Mutating a minibinder against a Shewanella plasmid stabilisation system protein

Target sequence: MNNALEILYTEAFKADVKIAINWKSKVIGLAEARDLIKGLLRDIDNQIRLFPESGSQIDFVPIGVHYSALLKGDYRAVYKIEQDSSGKMTIYLLMFCHQRMDYQTLMRQRHMMKIMNK

Starting binder, 79 residues: SAAGPYTAEELVAIFRRVAGESFSDDPEVLRRAALRFVSLLEEADPALAALYLDPEVSLEERRRIYREGMERIVEFSSQ

Predicted complex (target, then binder):
């Protein structure tokens, strides 16, 4: 019994991944950083597909907009879930960062930029 | 099925050890995920489900089986 679900990798998320690989490569080398982060992304994708509501909620989101975070290894993926009236679920992967980064400030800044551009 | 000897509470305890920090700390989200994972894995790969629930498997090996199980379920559901 499969629910309709689509995962969309935003350009911001893809750019964040490239930055993360670059920083990690300075510690463990480029090939190893790519393999590590590729494995984490696969784990994240699988978990979201099976358990889209499993992430921790981010306290700063407006009512009616769910932002969720998954921690895998030393990295955090931030995503949101949108569900239409038919029950189709669309997942937007929004941010990928090291767990030590101040992701709440970054998300707030990105959210404010979206509001200002409307 | 391999889950037959376990209570729901035991299945949740096993799942919590392998899923780690990636899941919400909401007990109902964790419980639903734990039970659903076992049910889906038994449907997709009963032999792997038995290994996941084997009491002799180390935590490190169970975590590896968990990750393989997640992939197997996704592959099965995409057919």
């Amino acid at each position: 019994m499969n629910n309709a679900l689509e995962i969309l990798y935003t350009e911001a998320f893809k750019a964040d991944v490239k930055i993360a690989i670059n920083w990690k490569s300075k510690v463990i080398g480029l090939a190893e950083a790519r393999d590590l982060i590729k494995g984490l992304l696969r784990d994240i994708d699988n978990q979201i597909r099976l358990f889209p509501e499993s992430g921790s909620q981010i306290d700063f989101v407006p009512i009616g907009v769910h932002y969720s975070a998954l921690l895998k290894g030393d990295y955090r993926a931030v995503y949101k879930i949108e569900q239409d009236s038919s029950g189709k679920m669309t997942i937007y992967l929004l941010m990928f960062c090291h767990q030590r980064m101040d992701y709440q400030t970054l998300m707030r800044q990105r959210h404010m930029m979206k509001i200002m551009n409307k | 099925s391999a889950a037959g000897p376990y209570t729901a509470e035991e299945l949740v305890a096993i799942f919590r050890r392998v899923a780690g920090e990636s899941f919400s700390d909401d007990p109902e989200v964790l419980r639903r995920a734990a039970l659903r994972f076992v049910s889906l894995l038994e449907e997709a790969d009963p032999a792997l489900a038995a290994l996941y629930l084997d009491p002799e498997v180390s935590l490190e090996e169970r975590r590896r089986i968990y990750r393989e199980g997640m992939e197997r379920i996704v592959e099965f559901s995409s057919q």

The site centred on a target helix carrying Arg42, Asp43, Asn46, Gln47 and Leu50, followed by Phe51 and the loop through Glu53, Ser54 and Gly55. The target's Leu71 and Lys72 sat on a strand alongside. The binder met this surface with the end of helix 1, the loop after it, and helices 2 and 4.

Nothing was measured in the lab, and every structure and outcome here came from computer prediction. Each variant carried one mutation in the binder and was compared with the current lead, which at first was the starting design.

Ser24→Glu changed a loop residue whose backbone hydrogen-bonded to the backbone of the target's Ser54. Introducing it was predicted to lower binding, and the model could no longer place the binder reliably. A long, negatively charged side chain may have been a poor fit so close to the target's backbone carbonyls and Glu53.

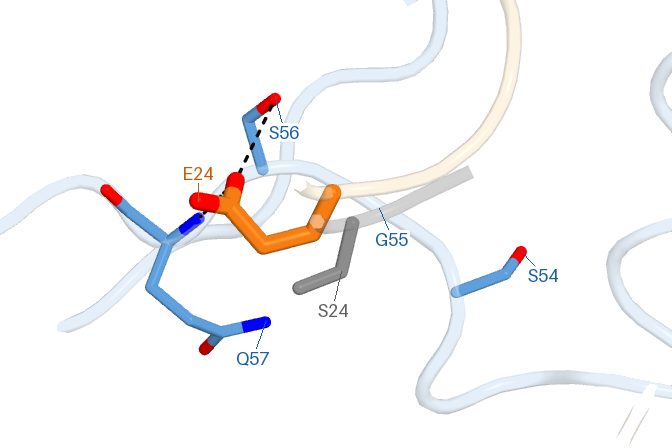
Ser24→Glu near the target's Ser54, Gly55 and Ser56, with the old side chain gray, the new one orange and target residues blue. Throughout, dashed lines are the polar contacts of just the one model drawn; the description keeps to bonds found in a majority of the models.

Ser22→Tyr, in helix 1, replaced a residue that hydrogen-bonded to the target's Gln47 through both backbone and side chain and rested against its Lys72. Seemingly, the variant's predicted affinity was about the same as the current lead's. The tyrosine lay against the target's Leu71, displacing the binder's Glu21 contact there, while the backbone of the binder's Phe23 took over bonding to Gln47. The binder's Ser24 also switched to bonding the target's Ser54 through its side chain. The gains and losses may have cancelled, and serine stayed.

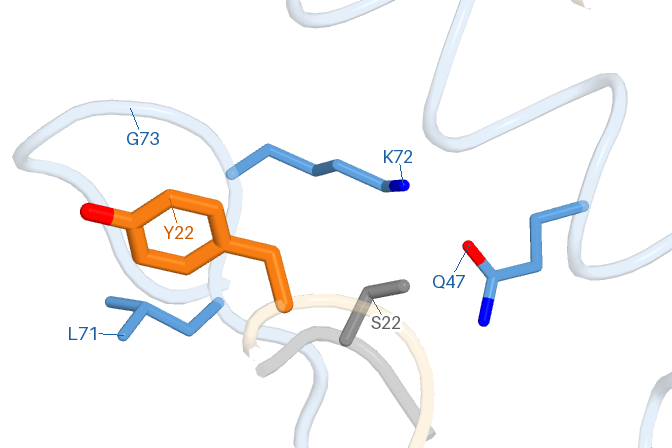
Ser22→Tyr with the target's Gln47, Leu71 and Lys72.

Ala33→Leu enlarged a helix 2 residue that sat against the target's Phe51. The predicted consequence was much worse binding, with no dependable arrangement of the two chains. Leucine usually suits an aromatic neighbour, so the likely problem was space: a methyl group fitted where a branched side chain did not.

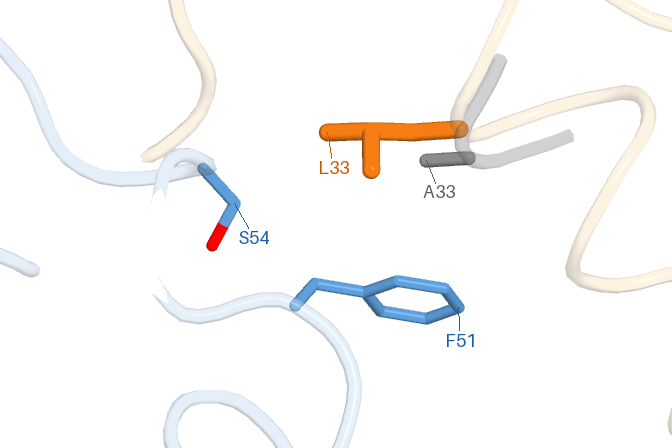
Ala33→Leu beside the target's Phe51 and Ser54.

Ser77→Gly removed a side chain in helix 4 that had no lasting contact with the target. Modelling suggested essentially unchanged binding. Glycine made no steady contact either, and its tendency to loosen helices probably mattered little so near the chain's end. It was not kept.

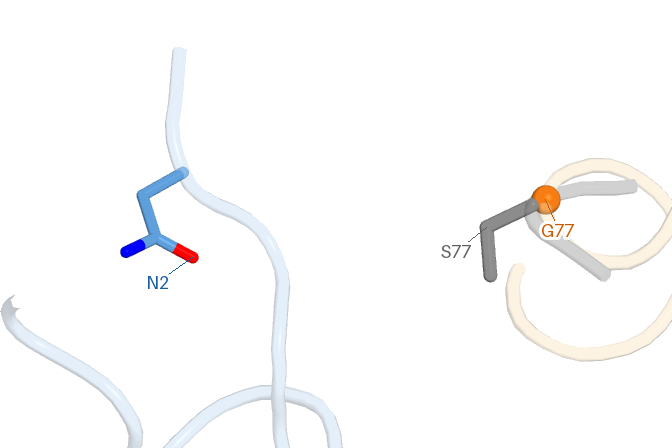
Ser77→Gly with the target's Asn2.

Phe23→Arg replaced the loop's aromatic ring, which nestled among the target's Gln47, Phe51 and Ser54. With arginine installed, the design was predicted to be a far inferior binder, and its position on the target became uncertain. The ring probably anchored the loop, a job poorly suited to a flexible, charged side chain that is costly to bury.

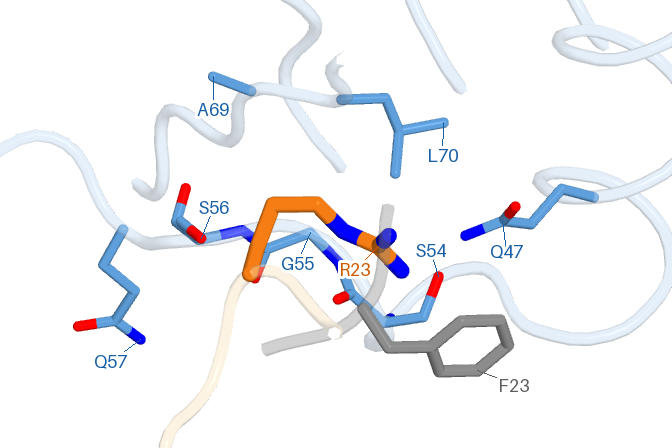
Phe23→Arg, laid onto the earlier design's pose, with target residues including Gln47, Ser54 and Leu70.

Val74→Thr altered a helix 4 residue that leaned on the target's Asn46 and Leu50. Introducing it lowered predicted binding and left no trustworthy model of the complex. Threonine is nearly the same shape as valine, with a hydroxyl in place of one methyl, which suggested that the spot beside Leu50 needed a nonpolar surface.

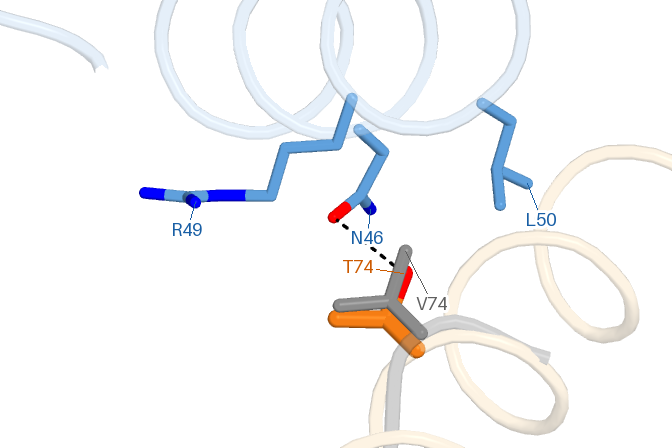
Val74→Thr with the target's Asn46, Arg49 and Leu50.

Ile73→Phe changed the neighbouring residue, which also touched the target's Leu50. The variant's computed affinity came out lower than the current lead's, and the binder did not settle convincingly on the site. Both side chains are hydrophobic, so the ring's size and flat shape were the likelier trouble.

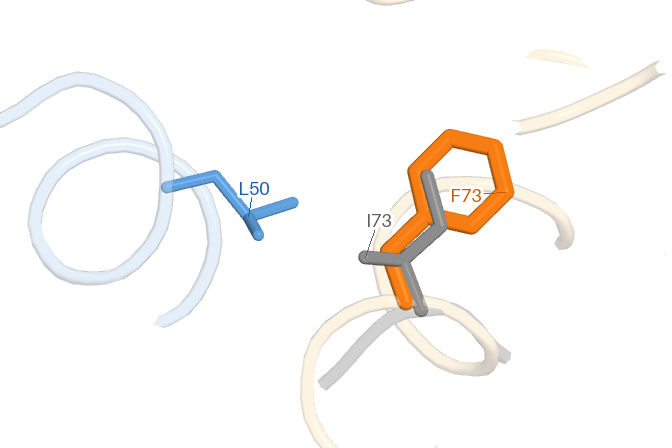
Ile73→Phe beside the target's Leu50.

Ser77→Asp put a negative charge on the helix 4 position where serine had no steady partner. Here predicted binding held roughly level. The aspartate reached the target's Met1, but a contact with a chain terminus, which is often mobile, may have been worth little. The current lead stayed as it was.

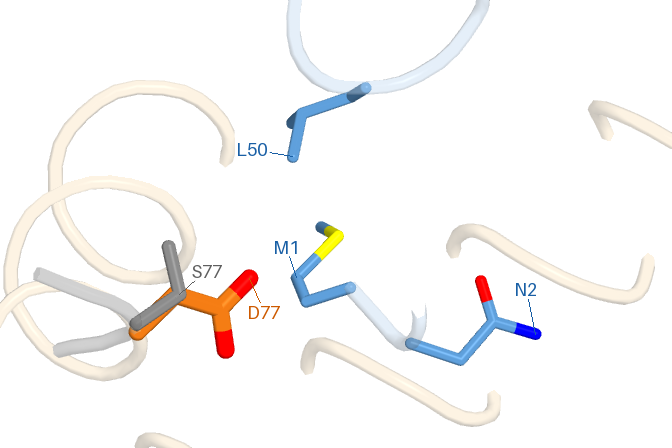
Ser77→Asp with the target's Met1, Asn2 and Leu50.

Val29→Ile added one carbon to a helix 2 residue that only grazed the target's Glu53 and Ser54. Modelling suggested no real change in binding. Isoleucine still just brushed Glu53, while the binder's Ser24 gained packing on the target's Ser54 and its Ser22 lost a hydrogen bond to the target's Gln47. This polar edge apparently offered little to extra hydrocarbon, and valine was retained.

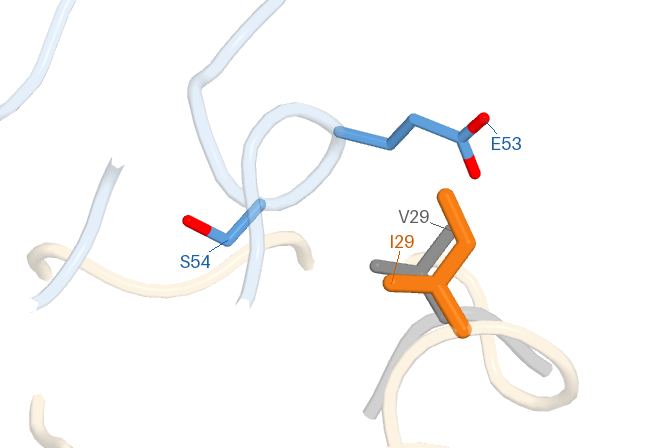
Val29→Ile near the target's Glu53 and Ser54.

Glu21→Phe swapped out a helix 1 residue that lay against the target's Leu71. With phenylalanine there, the design was expected to be a poorer binder, and no clear binding mode emerged. An aromatic ring next to leucine looked reasonable on paper, and the contacts did not explain the loss. Glutamate may have mattered for its charge or for the shape of the helix end.

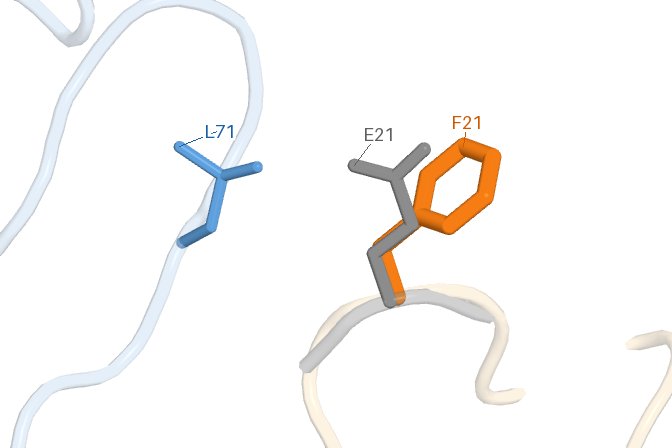
Glu21→Phe beside the target's Leu71.

Met70→Tyr changed a central residue of helix 4, in contact with the target's Asn46, Gln47, Leu50 and Phe51. Introducing tyrosine was predicted to weaken binding, and the docking became unreliable. Methionine can bend to fill an irregular hollow, whereas a rigid ring with a polar tip probably could not follow the same contour.

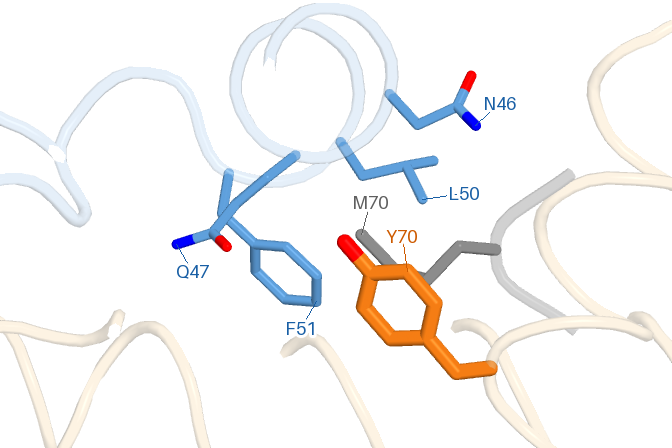
Met70→Tyr among the target's Asn46, Gln47, Leu50 and Phe51.

Glu71→Asp shortened a helix 4 residue that packed and formed a salt bridge with the target's Arg42, but also sat near the like charge of its Asp43. The variant's predicted affinity was higher, and it became the current lead. Aspartate kept both interactions with Arg42, added a hydrogen bond to the target's Asn46 and no longer crowded Asp43. The shorter side chain seemed to preserve the attraction while easing the repulsion. Elsewhere, the binder's Val29 settled onto the target's Ser54, and the Ser22 hydroxyl moved from the target's Gln47 to the backbone of its Leu71.

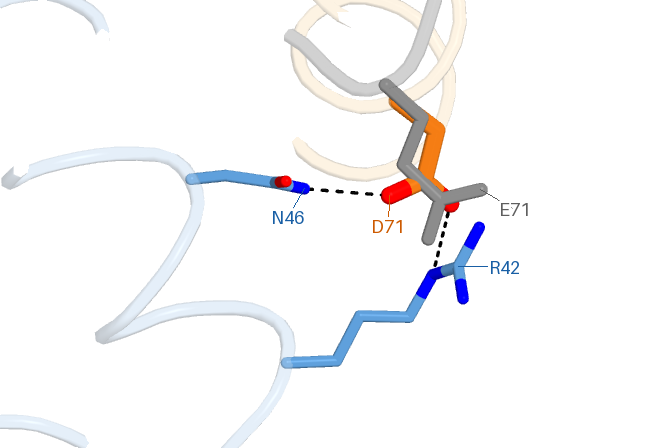
Glu71→Asp with the target's Arg42 and Asn46.

Glu21→Ile, made on the Asp71 design, replaced a glutamate that by then only skimmed the target's Leu71. In the prediction, binding worsened sharply and the complex lost any well-defined arrangement. So light a contact could not account for that. Since phenylalanine had also fared poorly here, the end of helix 1 may have needed a polar or charged residue.

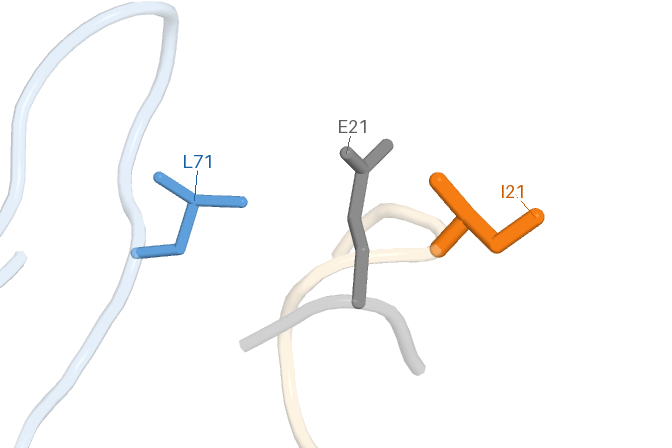
Glu21→Ile beside the target's Leu71.

Arg36→Tyr changed a helix 2 residue that lay along the target's Phe51. Modelling suggested much poorer binding, with the binder's placement left in doubt. Arginine can drape its long chain over an aromatic ring while keeping its charge in water, and the stiffer tyrosine may have been unable to match that fit.

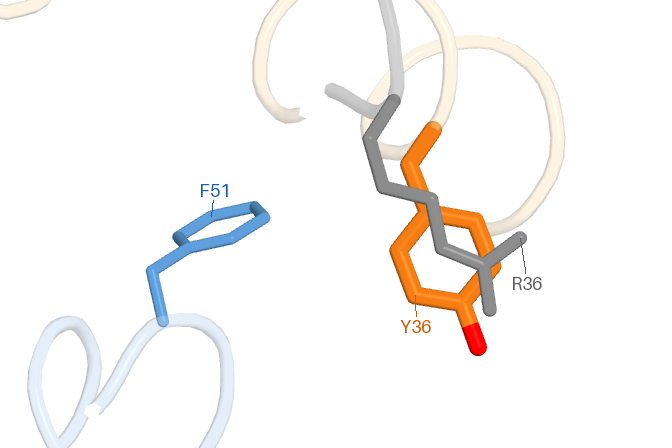
Arg36→Tyr beside the target's Phe51.

Ser22→Ala removed the hydroxyl that bonded to the backbone of the target's Leu71, from a residue whose own backbone bonded to the target's Gln47. With alanine installed, the design was predicted to be a much weaker binder. Alanine touched Leu71, the binder's Phe23 took over the Gln47 bond, and its Ser24 traded the backbone pairing with the target's Ser54 for a side-chain bond. The binder's Arg67 also lost packing against the target's Asp43. Tyrosine had caused a similar rearrangement at no evident cost, though in the starting design. Perhaps a large ring could make up for serine's lost bonds and a methyl could not.

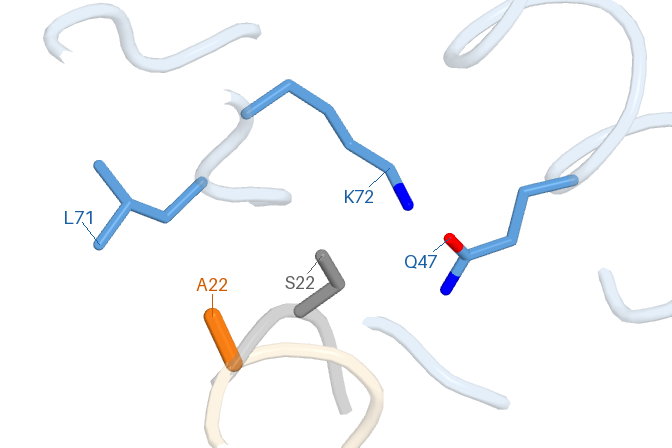
Ser22→Ala with the target's Gln47, Leu71 and Lys72.

Ser24→Asn returned to the loop residue that paired backbone to backbone with the target's Ser54. Introducing it raised predicted binding, so it joined Asp71 in the current lead. Asparagine kept that pairing, added hydrogen bonds to the backbones of the target's Glu53 and Gly55, and fitted against Ser54 and Gly55. The binder's Ser22 hydroxyl swung back from the target's Leu71 to its Gln47. A short, neutral amide can donate hydrogen bonds to backbone carbonyls, as a carboxylate cannot, which would explain the contrast with glutamate.

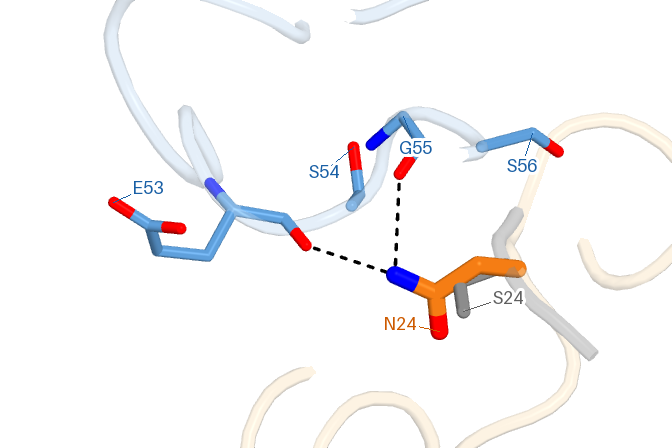
Ser24→Asn with the target's Glu53, Ser54, Gly55 and Ser56.

Thr7→Ser trimmed a loop residue near the binder's N-terminus that made no steady target contact. The variant's computed affinity was lower than the current lead's, so threonine stayed. Serine made no steady contact either, leaving the interface with no explanation to offer. An effect on the binder's own fold was possible.

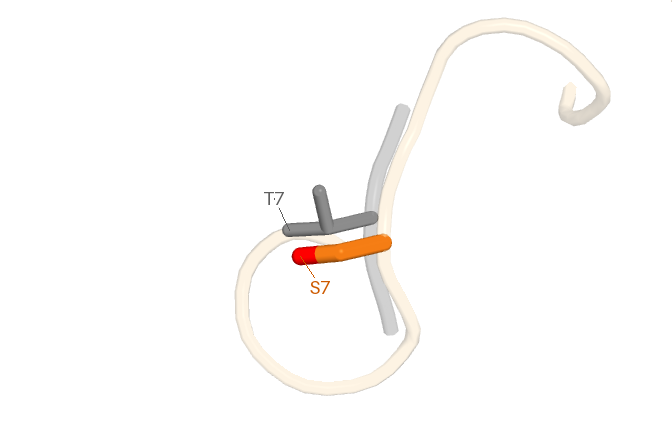
Thr7→Ser, with no target residue close enough to be drawn.

Ser77→Arg lengthened a helix 4 residue that in the current lead just brushed the target's Met1. Predicted binding improved, and the mutation was kept. Arginine made only glancing contact with the target's Met1 and Leu50, too little to explain the gain with any certainty. Its reach or positive charge may have helped where glycine and aspartate had not, although those were tried in the starting design.

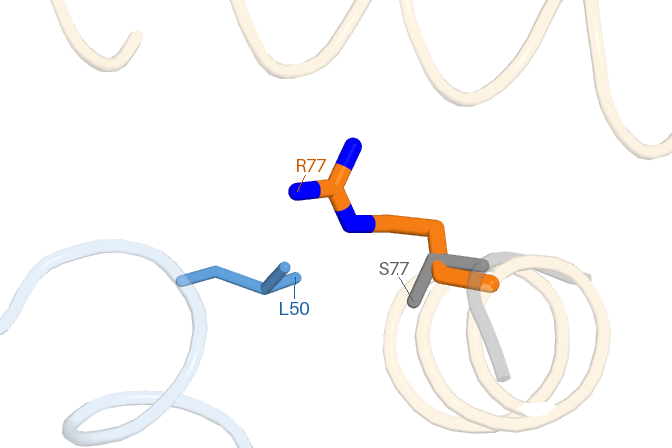
Ser77→Arg near the target's Leu50.

The best design overall combined Glu71→Asp, Ser24→Asn and Ser77→Arg. It was predicted to bind far better than the starting design, with a confidently modelled interface.

Final binder: SAAGPYTAEELVAIFRRVAGESFNDDPEVLRRAALRFVSLLEEADPALAALYLDPEVSLEERRRIYREGMDRIVEFRSQ

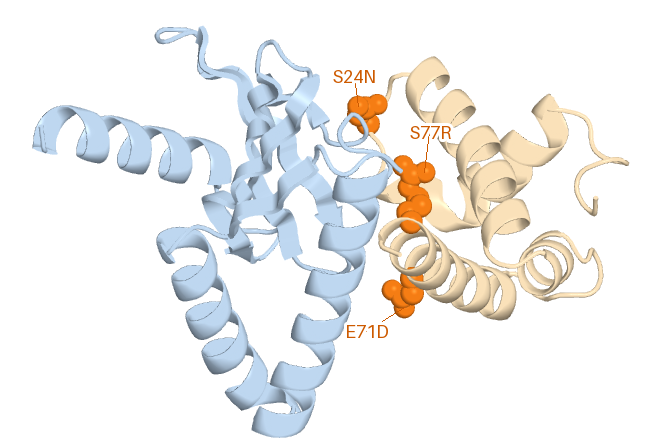
The whole final complex, with the target pale blue, the binder pale orange and the side chains that differ from the start as orange spheres.

The predictions favored a closely fitted, largely nonpolar cover for the target's Leu50 and Phe51. On the binder, that meant an aromatic Phe23, a small Ala33, a flexible Met70, aliphatic Ile73 and Val74, and the long chain of Arg36. Extra bulk at 33, rings at 36, 70 or 73, a charge at 23 and a hydroxyl at 74 were all things to avoid.

Around that patch, the predictions favored short polar side chains with well-placed partners. The binder's Asp71 served the target's Arg42 and Asn46, its Asn24 bonded to the target backbone from Glu53 to Gly55, and its Ser22 bonded to the target's Gln47. The binder's Arg67 paired with the target's Asp43, though it was never varied. Glutamate at binder position 24, alanine at 22 and hydrophobic residues at 21 were disfavored, while arginine at 77 and threonine at 7 were preferred for reasons the contacts left unclear.